# Fitting a nanobody to an aromatic patch on a DUF6922 protein

A protein surface that mixes aromatic rings with charged side chains asks two things of a binder: cover the greasy parts, and leave the charges with either water or a partner. That was the problem at this site on a DUF6922 domain-containing protein from Saprospirales, and the binder was a 113-residue nanobody. Every structure and outcome here came from computation, so stronger and weaker refer to predictions and never to measured affinities.

Target sequence: MTAKQQVPSIRRHLLWEYNWDDIDFSRLATVVIERVIERGNADEWQEIVNFYGIDKILAVANKSTRLDKKHKKFTPLYLQSGFIHDPQRSGHYPS

Starting nanobody: QVQLQESGGGLVQPGGSLRLSCAASGTISEDSLLGWYRQAPGKERELVASIFEESFALYAESVEGRFTISRDNVKNTLYLQMNSLKPEDTAMYYCRDSLTNSWGQGTQVTVSS

Co-folded model of the target and the binder:
């Protein structure tokens, strides 16, 4: 429980209004997810999938009052399209 | 159901340009997410670019600024304009309609001096 929490590797300018050193990516999830949906590249989409999980991203997109209709339609299509590697689907655990 | 066929690949020198086309045999839905993937020998297939509704495009970081994806819904054709080509862009390029999970057969792009 004391290990450093990994953060998404995204460009700082996506969160230009925030003090970068003060960002808590768990608490700021809605804003981070919305910004990557609006302006992120494919690698940044993969970063937020790795950090938040697909279910969280879909919930944020569905509830968002800031994302337009196009981004709301795009998000589930992109996440289920096979463009994104879902860590839970790709993993095989030794028992 | 929808059949996709790529064209426009070839041999080009570093710094050169190519334009790939992907023709569909039928009407592509406005709700389709279209994309280009590529696969180099001995590597996994990777996303290059995707486009939704003619204007919303997403790119892999490695090609952003050099490649441009576009679609023409009247012609049922997807395009990839590739500029400033590098040897690492050498791969077989595939188009895909993710809604129907339809793939083309691929077109080879080789960037070599």
């Amino acid at each position: 429980m004391t290990a450093k929490q990994q953060v998404p590797s995204i460009r700082r300018h996506l969160l230009w209004e925030y003090n970068w050193d003060d960002i808590d990516f768990s608490r700021l999830a809605t804003v981070v997810i919305e910004r990557v949906i609006e302006r992120g590249n494919a690698d940044e989409w993969q970063e937020i999938v790795n950090f938040y999980g697909i279910d969280k991203i879909l919930a944020v997109a569905n509830k968002s009052t800031r994302l337009d209709k196009k981004h709301k339609k795009f998000t589930p299509l992109y996440l289920q399209s096979g463009f994104i590697h879902d860590p839970q689907r790709s993993g095989h655990y030794p028992s | 159901q929808v059949q996709l066929q790529e064209s426009g690949g070839g041999l080009v020198q570093p710094g050169g340009s190519l334009r790939l086309s992907c023709a569909a045999s039928g009407t592509i839905s406005e709700d389709s997410l279209l994309g280009w993937y590529r696969q180099a020998p001995g590597k996994e297939r990777e996303l290059v670019a995707s486009i939704f509704e003619e204007s919303f495009a997403l790119y892999a970081e490695s090609v952003e600024g050099r490649f441009t994806i576009s679609r023409d819904n009247v012609k049922n054709t997807l395009y990839l304009q590739m500029n400033s080509l590098k040897p690492e862009d050498t791969a077989m390029y595939y188009c895909r309609d993710s809604l129907t999970n339809s793939w083309g057969q691929g077109t080879q792009v080789t960037v070599s001096s």

Residues are numbered sequentially along each chain, without an antibody numbering scheme. The target's helices presented Trp45, Phe74, Leu77 and Tyr78, with Phe83 on an adjoining loop and Asp43, Lys70 and Lys73 supplying charge. Each mutant was built from, and compared with, the best design so far, called the template.

## L33F

The binder's Leu33, in CDR1, rested against the target's Phe74, Leu77, Tyr78 and Phe83. Changing it to phenylalanine made the modelled interaction far weaker. The ring kept those partners and reached the target's Ser81, but the binder's Leu47 and Leu58 lost touch with Tyr78 and Ala42, respectively. The extra bulk probably pushed neighbouring surfaces apart.

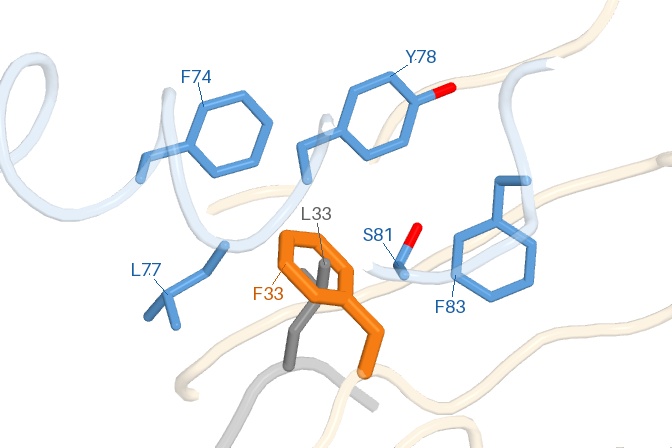
L33F beside the target's Phe74, Leu77, Tyr78, Ser81 and Phe83, with the old side chain gray, the new one orange and target residues blue. The close-ups each come from a single predicted structure, whose polar contacts are dashed; a bond that most other predictions lack is treated as absent in the text.

## L58Y

In CDR2, Leu58 nestled among the target's Asn41, Ala42, Trp45, Phe74 and Tyr78. With tyrosine there, the modelled interaction became much weaker. No reliable binding arrangement emerged, so any explanation is tentative, but the ring may have been too large for the space.

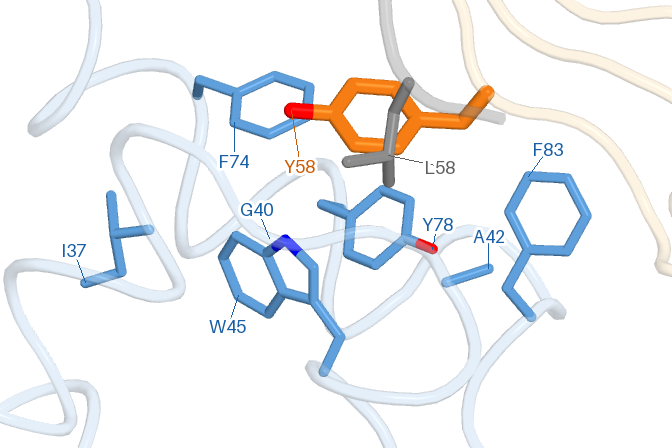
L58Y with the target's Ala42, Trp45, Phe74 and Tyr78.

## S98Y

Ser98, in CDR3, lay against the target's Ser81. A tyrosine in its place weakened the modelled interaction. It still touched Ser81, while the binder's Tyr37 lost its hydrogen bond to the target's Gly82 backbone and the binder's Ser50 left Phe83. The ring apparently disturbed the fit without finding new partners.

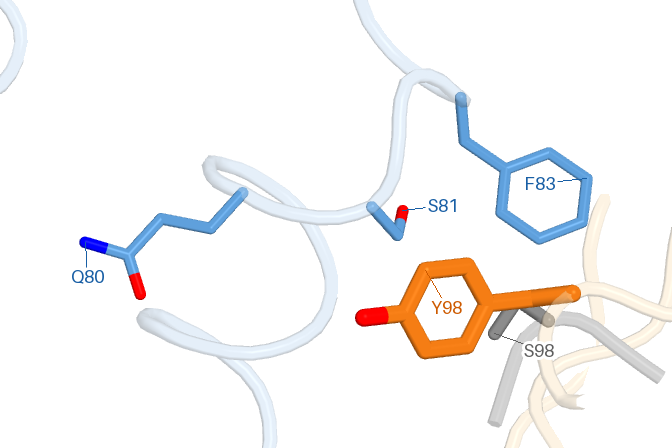
S98Y near the target's Gln80, Ser81 and Phe83.

## F52Y and L58A

This mutant added a hydroxyl to Phe52, which covered the target's Lys73, Phe74 and Leu77, and trimmed Leu58, beside the target's Trp45 and Tyr78, to alanine. The modelled interaction was far weaker, and the complex could not be placed with confidence. Removing leucine's nonpolar bulk was a plausible cause, but the two effects could not be separated.

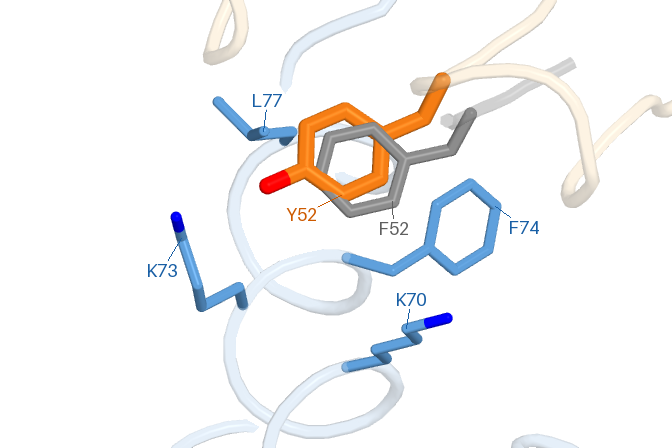
F52Y with the target's Lys70, Lys73, Phe74 and Leu77.

## R96L

Arg96, in CDR3, hydrogen-bonded to the backbone of the target's Ser81. Swapping it for leucine left the modelled interaction about the same. Leucine gave up that bond and leaned on the target's Phe83, perhaps an even trade of polar for nonpolar contact.

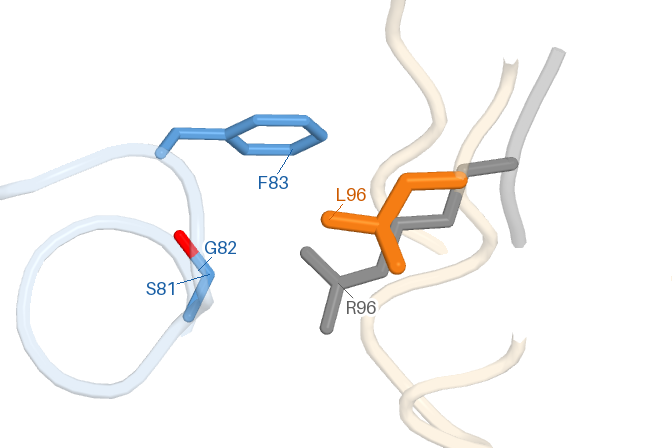
R96L near the target's Ser81, Gly82 and Phe83.

## L58Y and Y59W

Here tyrosine replaced Leu58, the neighbour of the target's Trp45 and Phe74, and tryptophan replaced Tyr59, whose backbone hydrogen-bonded to that of the target's Ala42. A large drop in the modelled interaction followed, with no trustworthy geometry. L58Y had done the same alone, so this said little about Y59W.

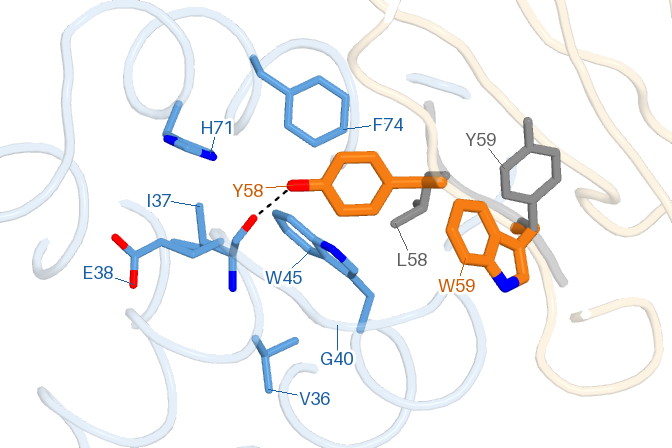
L58Y and Y59W with the target's Ile37, Trp45, His71 and Phe74.

## S98G

Glycine removed the side chain of Ser98, which had touched the target's Ser81. The modelled interaction got stronger, and this mutant became the template. Gly98 only grazed the target's Ser81 and Phe83. Elsewhere, the binder's Glu64 gained a salt bridge to the target's Arg11, while the Tyr37 bond to Gly82 disappeared. Less bulk, or glycine's backbone freedom, may have let the nanobody settle more comfortably.

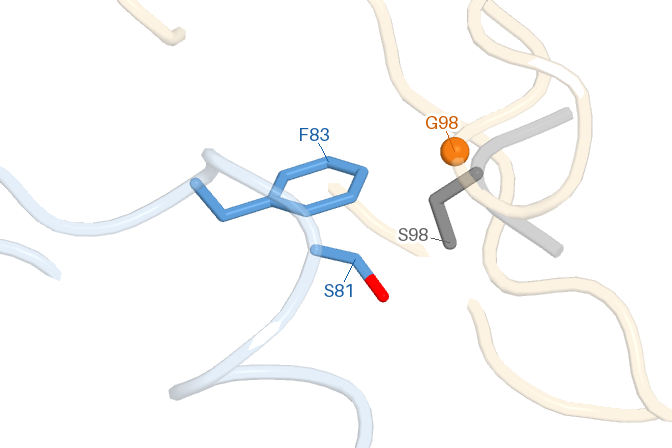
S98G beside the target's Ser81 and Phe83.

## F52Y and L58A with Gly98

In the new template, Phe52 touched the target's Lys70 as well as Lys73, Phe74 and Leu77, and Leu58 kept its original partners. Changing them to tyrosine and alanine again made the modelled interaction much weaker. The binding arrangement remained uncertain, so Gly98 had not rescued the pair.

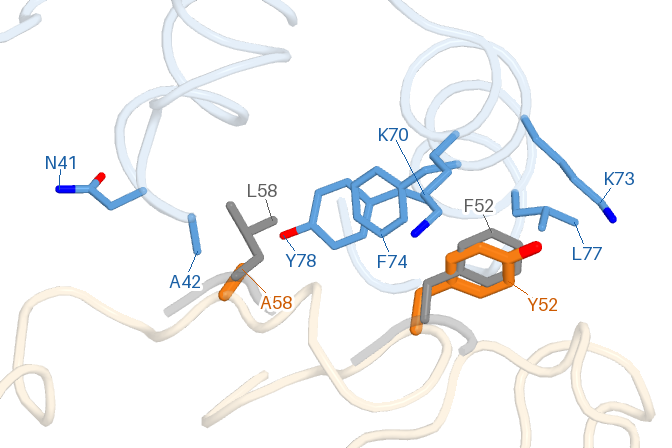
F52Y and L58A with the target's Ala42, Lys73, Phe74, Leu77 and Tyr78.

## L58I

Leu58, contacting the target's Asn41, Ala42, Trp45, Phe74 and Tyr78, was exchanged for its isomer isoleucine. The modelled interaction hardly changed. All those contacts survived, suggesting that the position tolerated different branching at the same size and hydrophobicity. The template kept leucine.

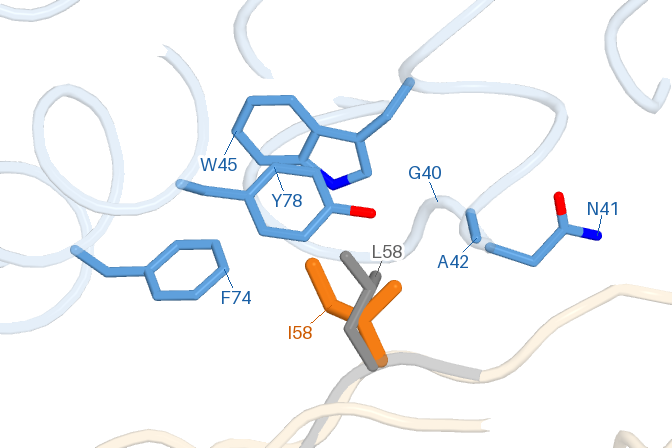
L58I among the target's Asn41, Ala42, Trp45, Phe74 and Tyr78.

## L58F

Phenylalanine offered a ring without tyrosine's hydroxyl where Leu58 met the target's Trp45, Phe74 and Tyr78. The modelled interaction weakened sharply, and no dependable complex was predicted. Since both aromatics fared badly, ring size or shape seemed a likelier obstacle than the hydroxyl.

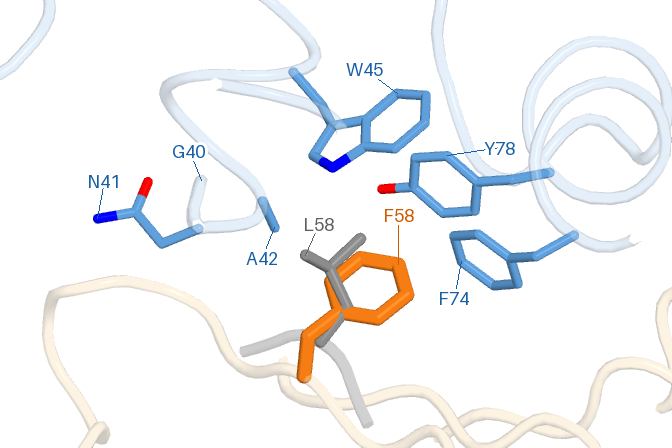
L58F with the target's Ala42, Trp45, Phe74 and Tyr78.

## G98K

Gly98, only lightly in contact with the target's Ser81 and Phe83, became lysine. This gave a far weaker modelled interaction. Without a credible arrangement there were no contacts to interpret, though the result fitted the idea of limited room at this position.

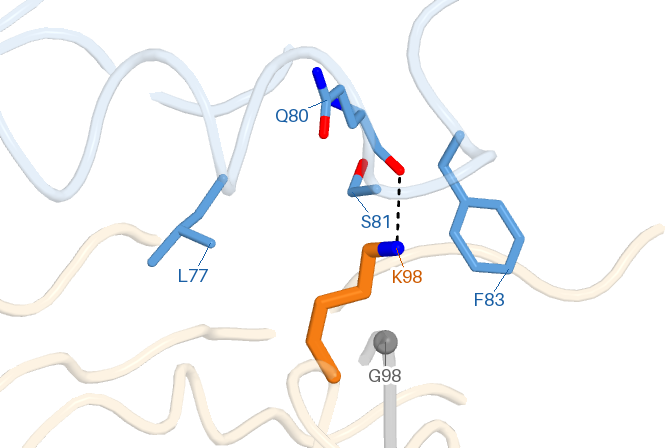
G98K near the target's Leu77, Gln80, Ser81 and Phe83.

## L58K

Lysine brought a positive charge to the spot where Leu58 lay between the target's Ala42, Trp45, Phe74 and Tyr78. The modelled interaction fell steeply. Lys58 hydrogen-bonded to the target's backbone at Ile37 and Gly40, but of leucine's partners it kept only Trp45 and Phe74, and the binder's Glu64 lost its salt bridge to Arg11. The new bonds probably could not repay the cost of stripping water from a charge.

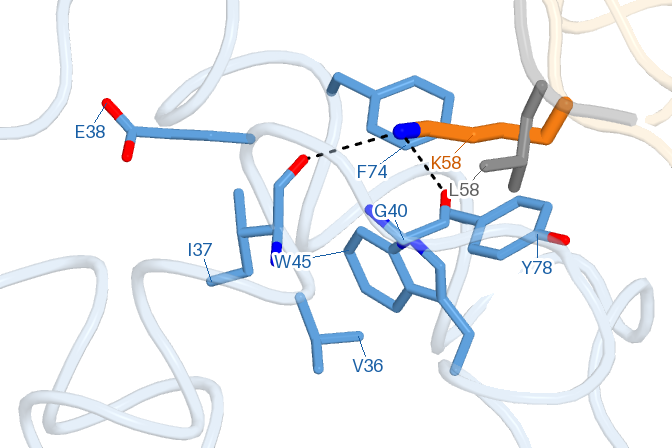
L58K with the target's Ile37, Gly40, Trp45, Phe74 and Tyr78.

## L33M

Methionine put an unbranched chain in place of Leu33, which touched the target's Phe74, Leu77, Tyr78 and Phe83. The modelled interaction got weaker. Those partners all remained, and the binder's Glu53 even gained a salt bridge to the target's Lys73, so the contacts did not explain the loss. Holding a more flexible chain still may have carried a cost.

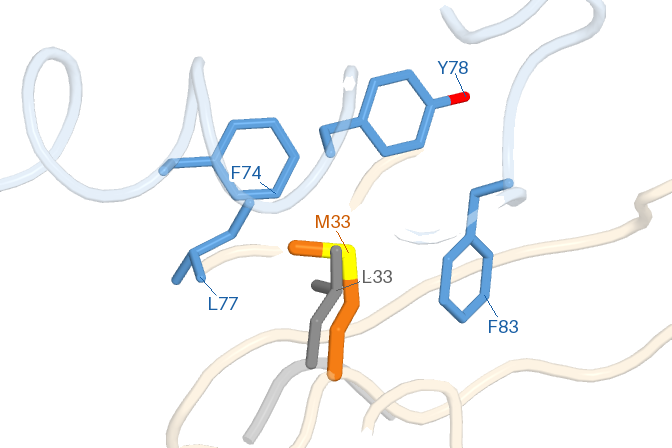
L33M among the target's Phe74, Leu77, Tyr78 and Phe83.

## L33I

Isoleucine moved the branch of Leu33 closer to the backbone, facing the same target cluster of Phe74, Leu77, Tyr78 and Phe83. A stronger modelled interaction resulted, making this the template. Ile33 kept leucine's partners, while the binder's Leu47 lost the target's Tyr78 and Leu58 lost Asn41 and Ala42. The contacts alone could not account for the gain, but a compact, more constrained side chain may have fitted better than leucine, methionine or phenylalanine.

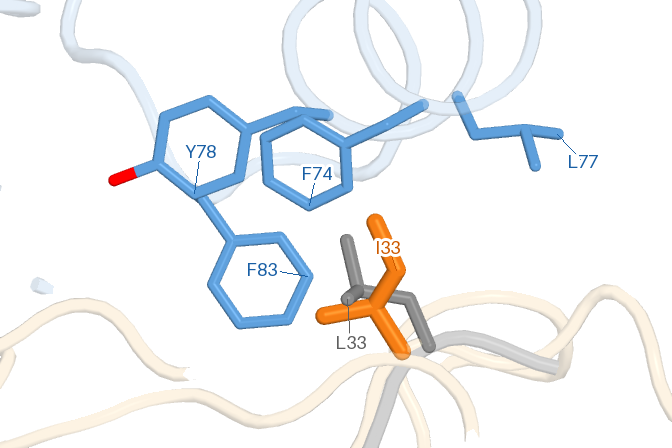
L33I among the target's Phe74, Leu77, Tyr78 and Phe83.

## L58F with Ile33

Leu58 now touched just the target's Trp45, Phe74 and Tyr78. Substituting phenylalanine made the modelled interaction far weaker. This time the model showed the ring against Trp45 and Phe74 but no longer Tyr78, consistent with a poor fit for aromatics.

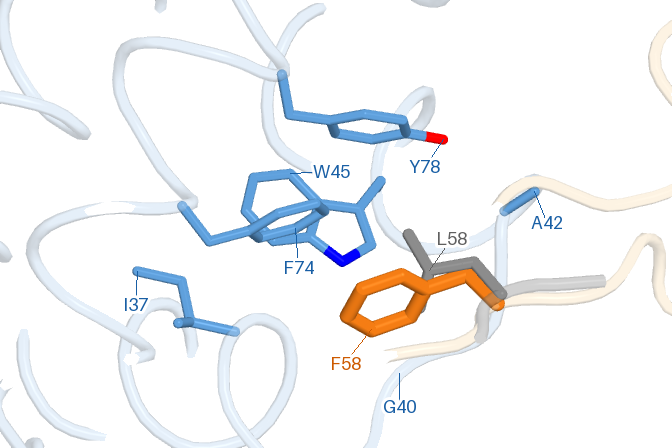
L58F beside the target's Trp45, Phe74 and Tyr78.

## R96V

Valine replaced Arg96, the hydrogen-bond donor to the target's Ser81 backbone. There was no real change in the modelled interaction, and arginine stayed. Like leucine, valine touched the target's Phe83. The binder's Tyr37 and Gly98 also gained hydrogen bonds to the target's Gly82 backbone, and Glu53 paired with Lys73, yet these additions brought no net benefit.

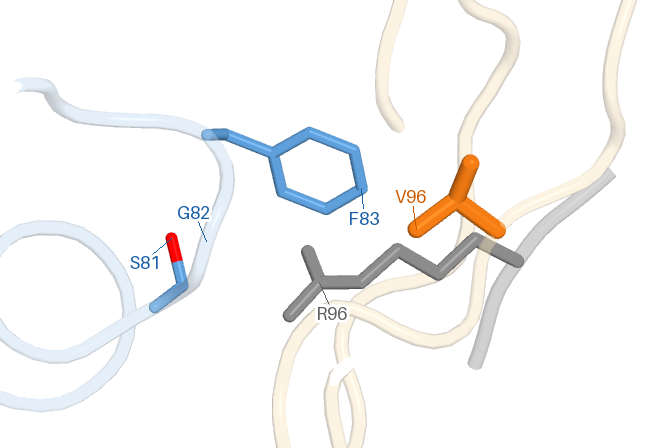
R96V near the target's Ser81, Gly82 and Phe83.

## Y59Q

Tyr59, linked backbone to backbone with the target's Ala42, became glutamine. The modelled interaction held steady, and the template was unchanged. The hydrogen bond persisted, as might be expected of one that used no side-chain atoms.

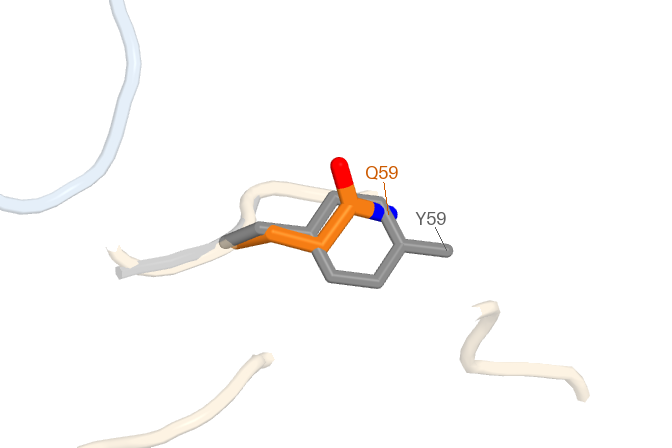
Y59Q, with no target residue close enough to be drawn.

## F56V and G98L

Valine shortened Phe56, which lay on the target's Lys70, His71 and Phe74, while leucine enlarged Gly98, near the target's Ser81 and Phe83. Together they left the modelled interaction much weaker. Val56 lost Lys70, and Leu98 touched only Ser81. The binder's Leu58 regained the target's Asn41 and Ala42, and Glu53 paired with Lys73, to no avail. Lost ring contact, crowding at position 98, or both could have been responsible.

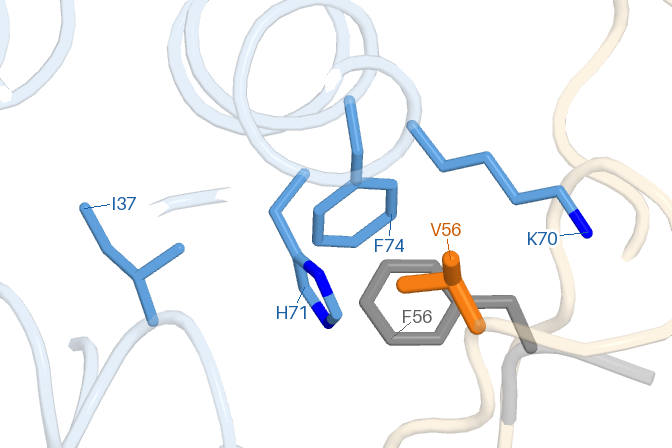
F56V with the target's Ile37, Lys70, His71 and Phe74.

## F52W and Y59L

Tryptophan replaced Phe52, then touching the target's Lys73, Phe74 and Leu77, and leucine replaced Tyr59, the backbone partner of the target's Ala42. The modelled interaction strengthened, and the pair was carried forward. Trp52 extended to the target's Lys70, Leu59 preserved the backbone bond, and the binder's Leu58 recovered Ala42. A broader ring over the lysines' hydrocarbon stems was an appealing explanation, but neither mutation was tested alone.

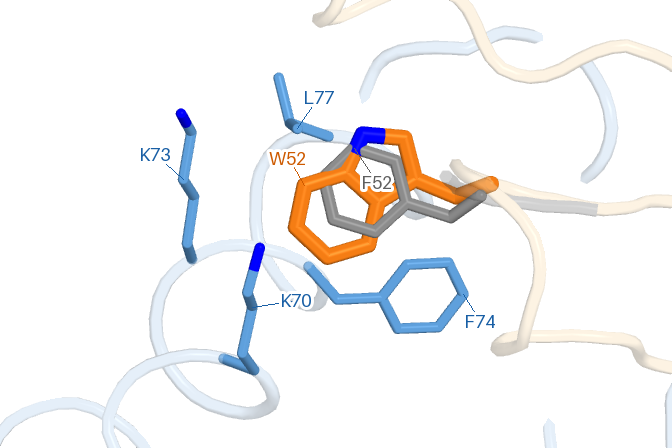
F52W with the target's Lys70, Lys73, Phe74 and Leu77.

## What this target wants from a binder

The best design combined L33I, F52W, Y59L and S98G. Its modelled interaction was far stronger than that of the starting nanobody, and its interface was predicted with confidence.

Final nanobody: QVQLQESGGGLVQPGGSLRLSCAASGTISEDSILGWYRQAPGKERELVASIWEESFALLAESVEGRFTISRDNVKNTLYLQMNSLKPEDTAMYYCRDGLTNSWGQGTQVTVSS

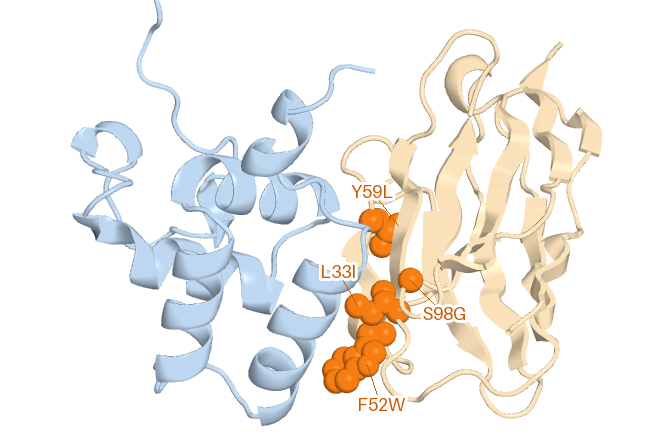
The final complex, with the target pale blue, the binder pale orange and side chains that differ from the start as orange spheres.

The predictions favored branched aliphatic side chains against the target's aromatic centre. Isoleucine did best at binder position 33, facing Phe74, Leu77, Tyr78 and Phe83. Leucine or isoleucine suited position 58, facing Trp45, Phe74 and Tyr78. The binder's Tyr37, Leu47 and Ser50 helped cover the target's Phe83, though they were never varied.

Rings sat toward the charged edge, where the binder's Trp52 and Phe56 lay over the target's Lys70 and Phe74, although neither was assessed in isolation. The binder's acidic Asp31, Glu53 and Glu64, also unvaried, paired with the target's Lys73, Lys70 and Arg11, respectively. Position 59 contributed through its backbone and position 96 accepted arginine, leucine or valine, while position 98 did best as glycine.

The predictions argued against aromatics at binder positions 33 and 58, methionine at 33, lysine at 58 and large side chains at 98. They favored side chains sized to the available space, and extra hydrogen bonds or salt bridges were no guarantee of a stronger modelled interaction.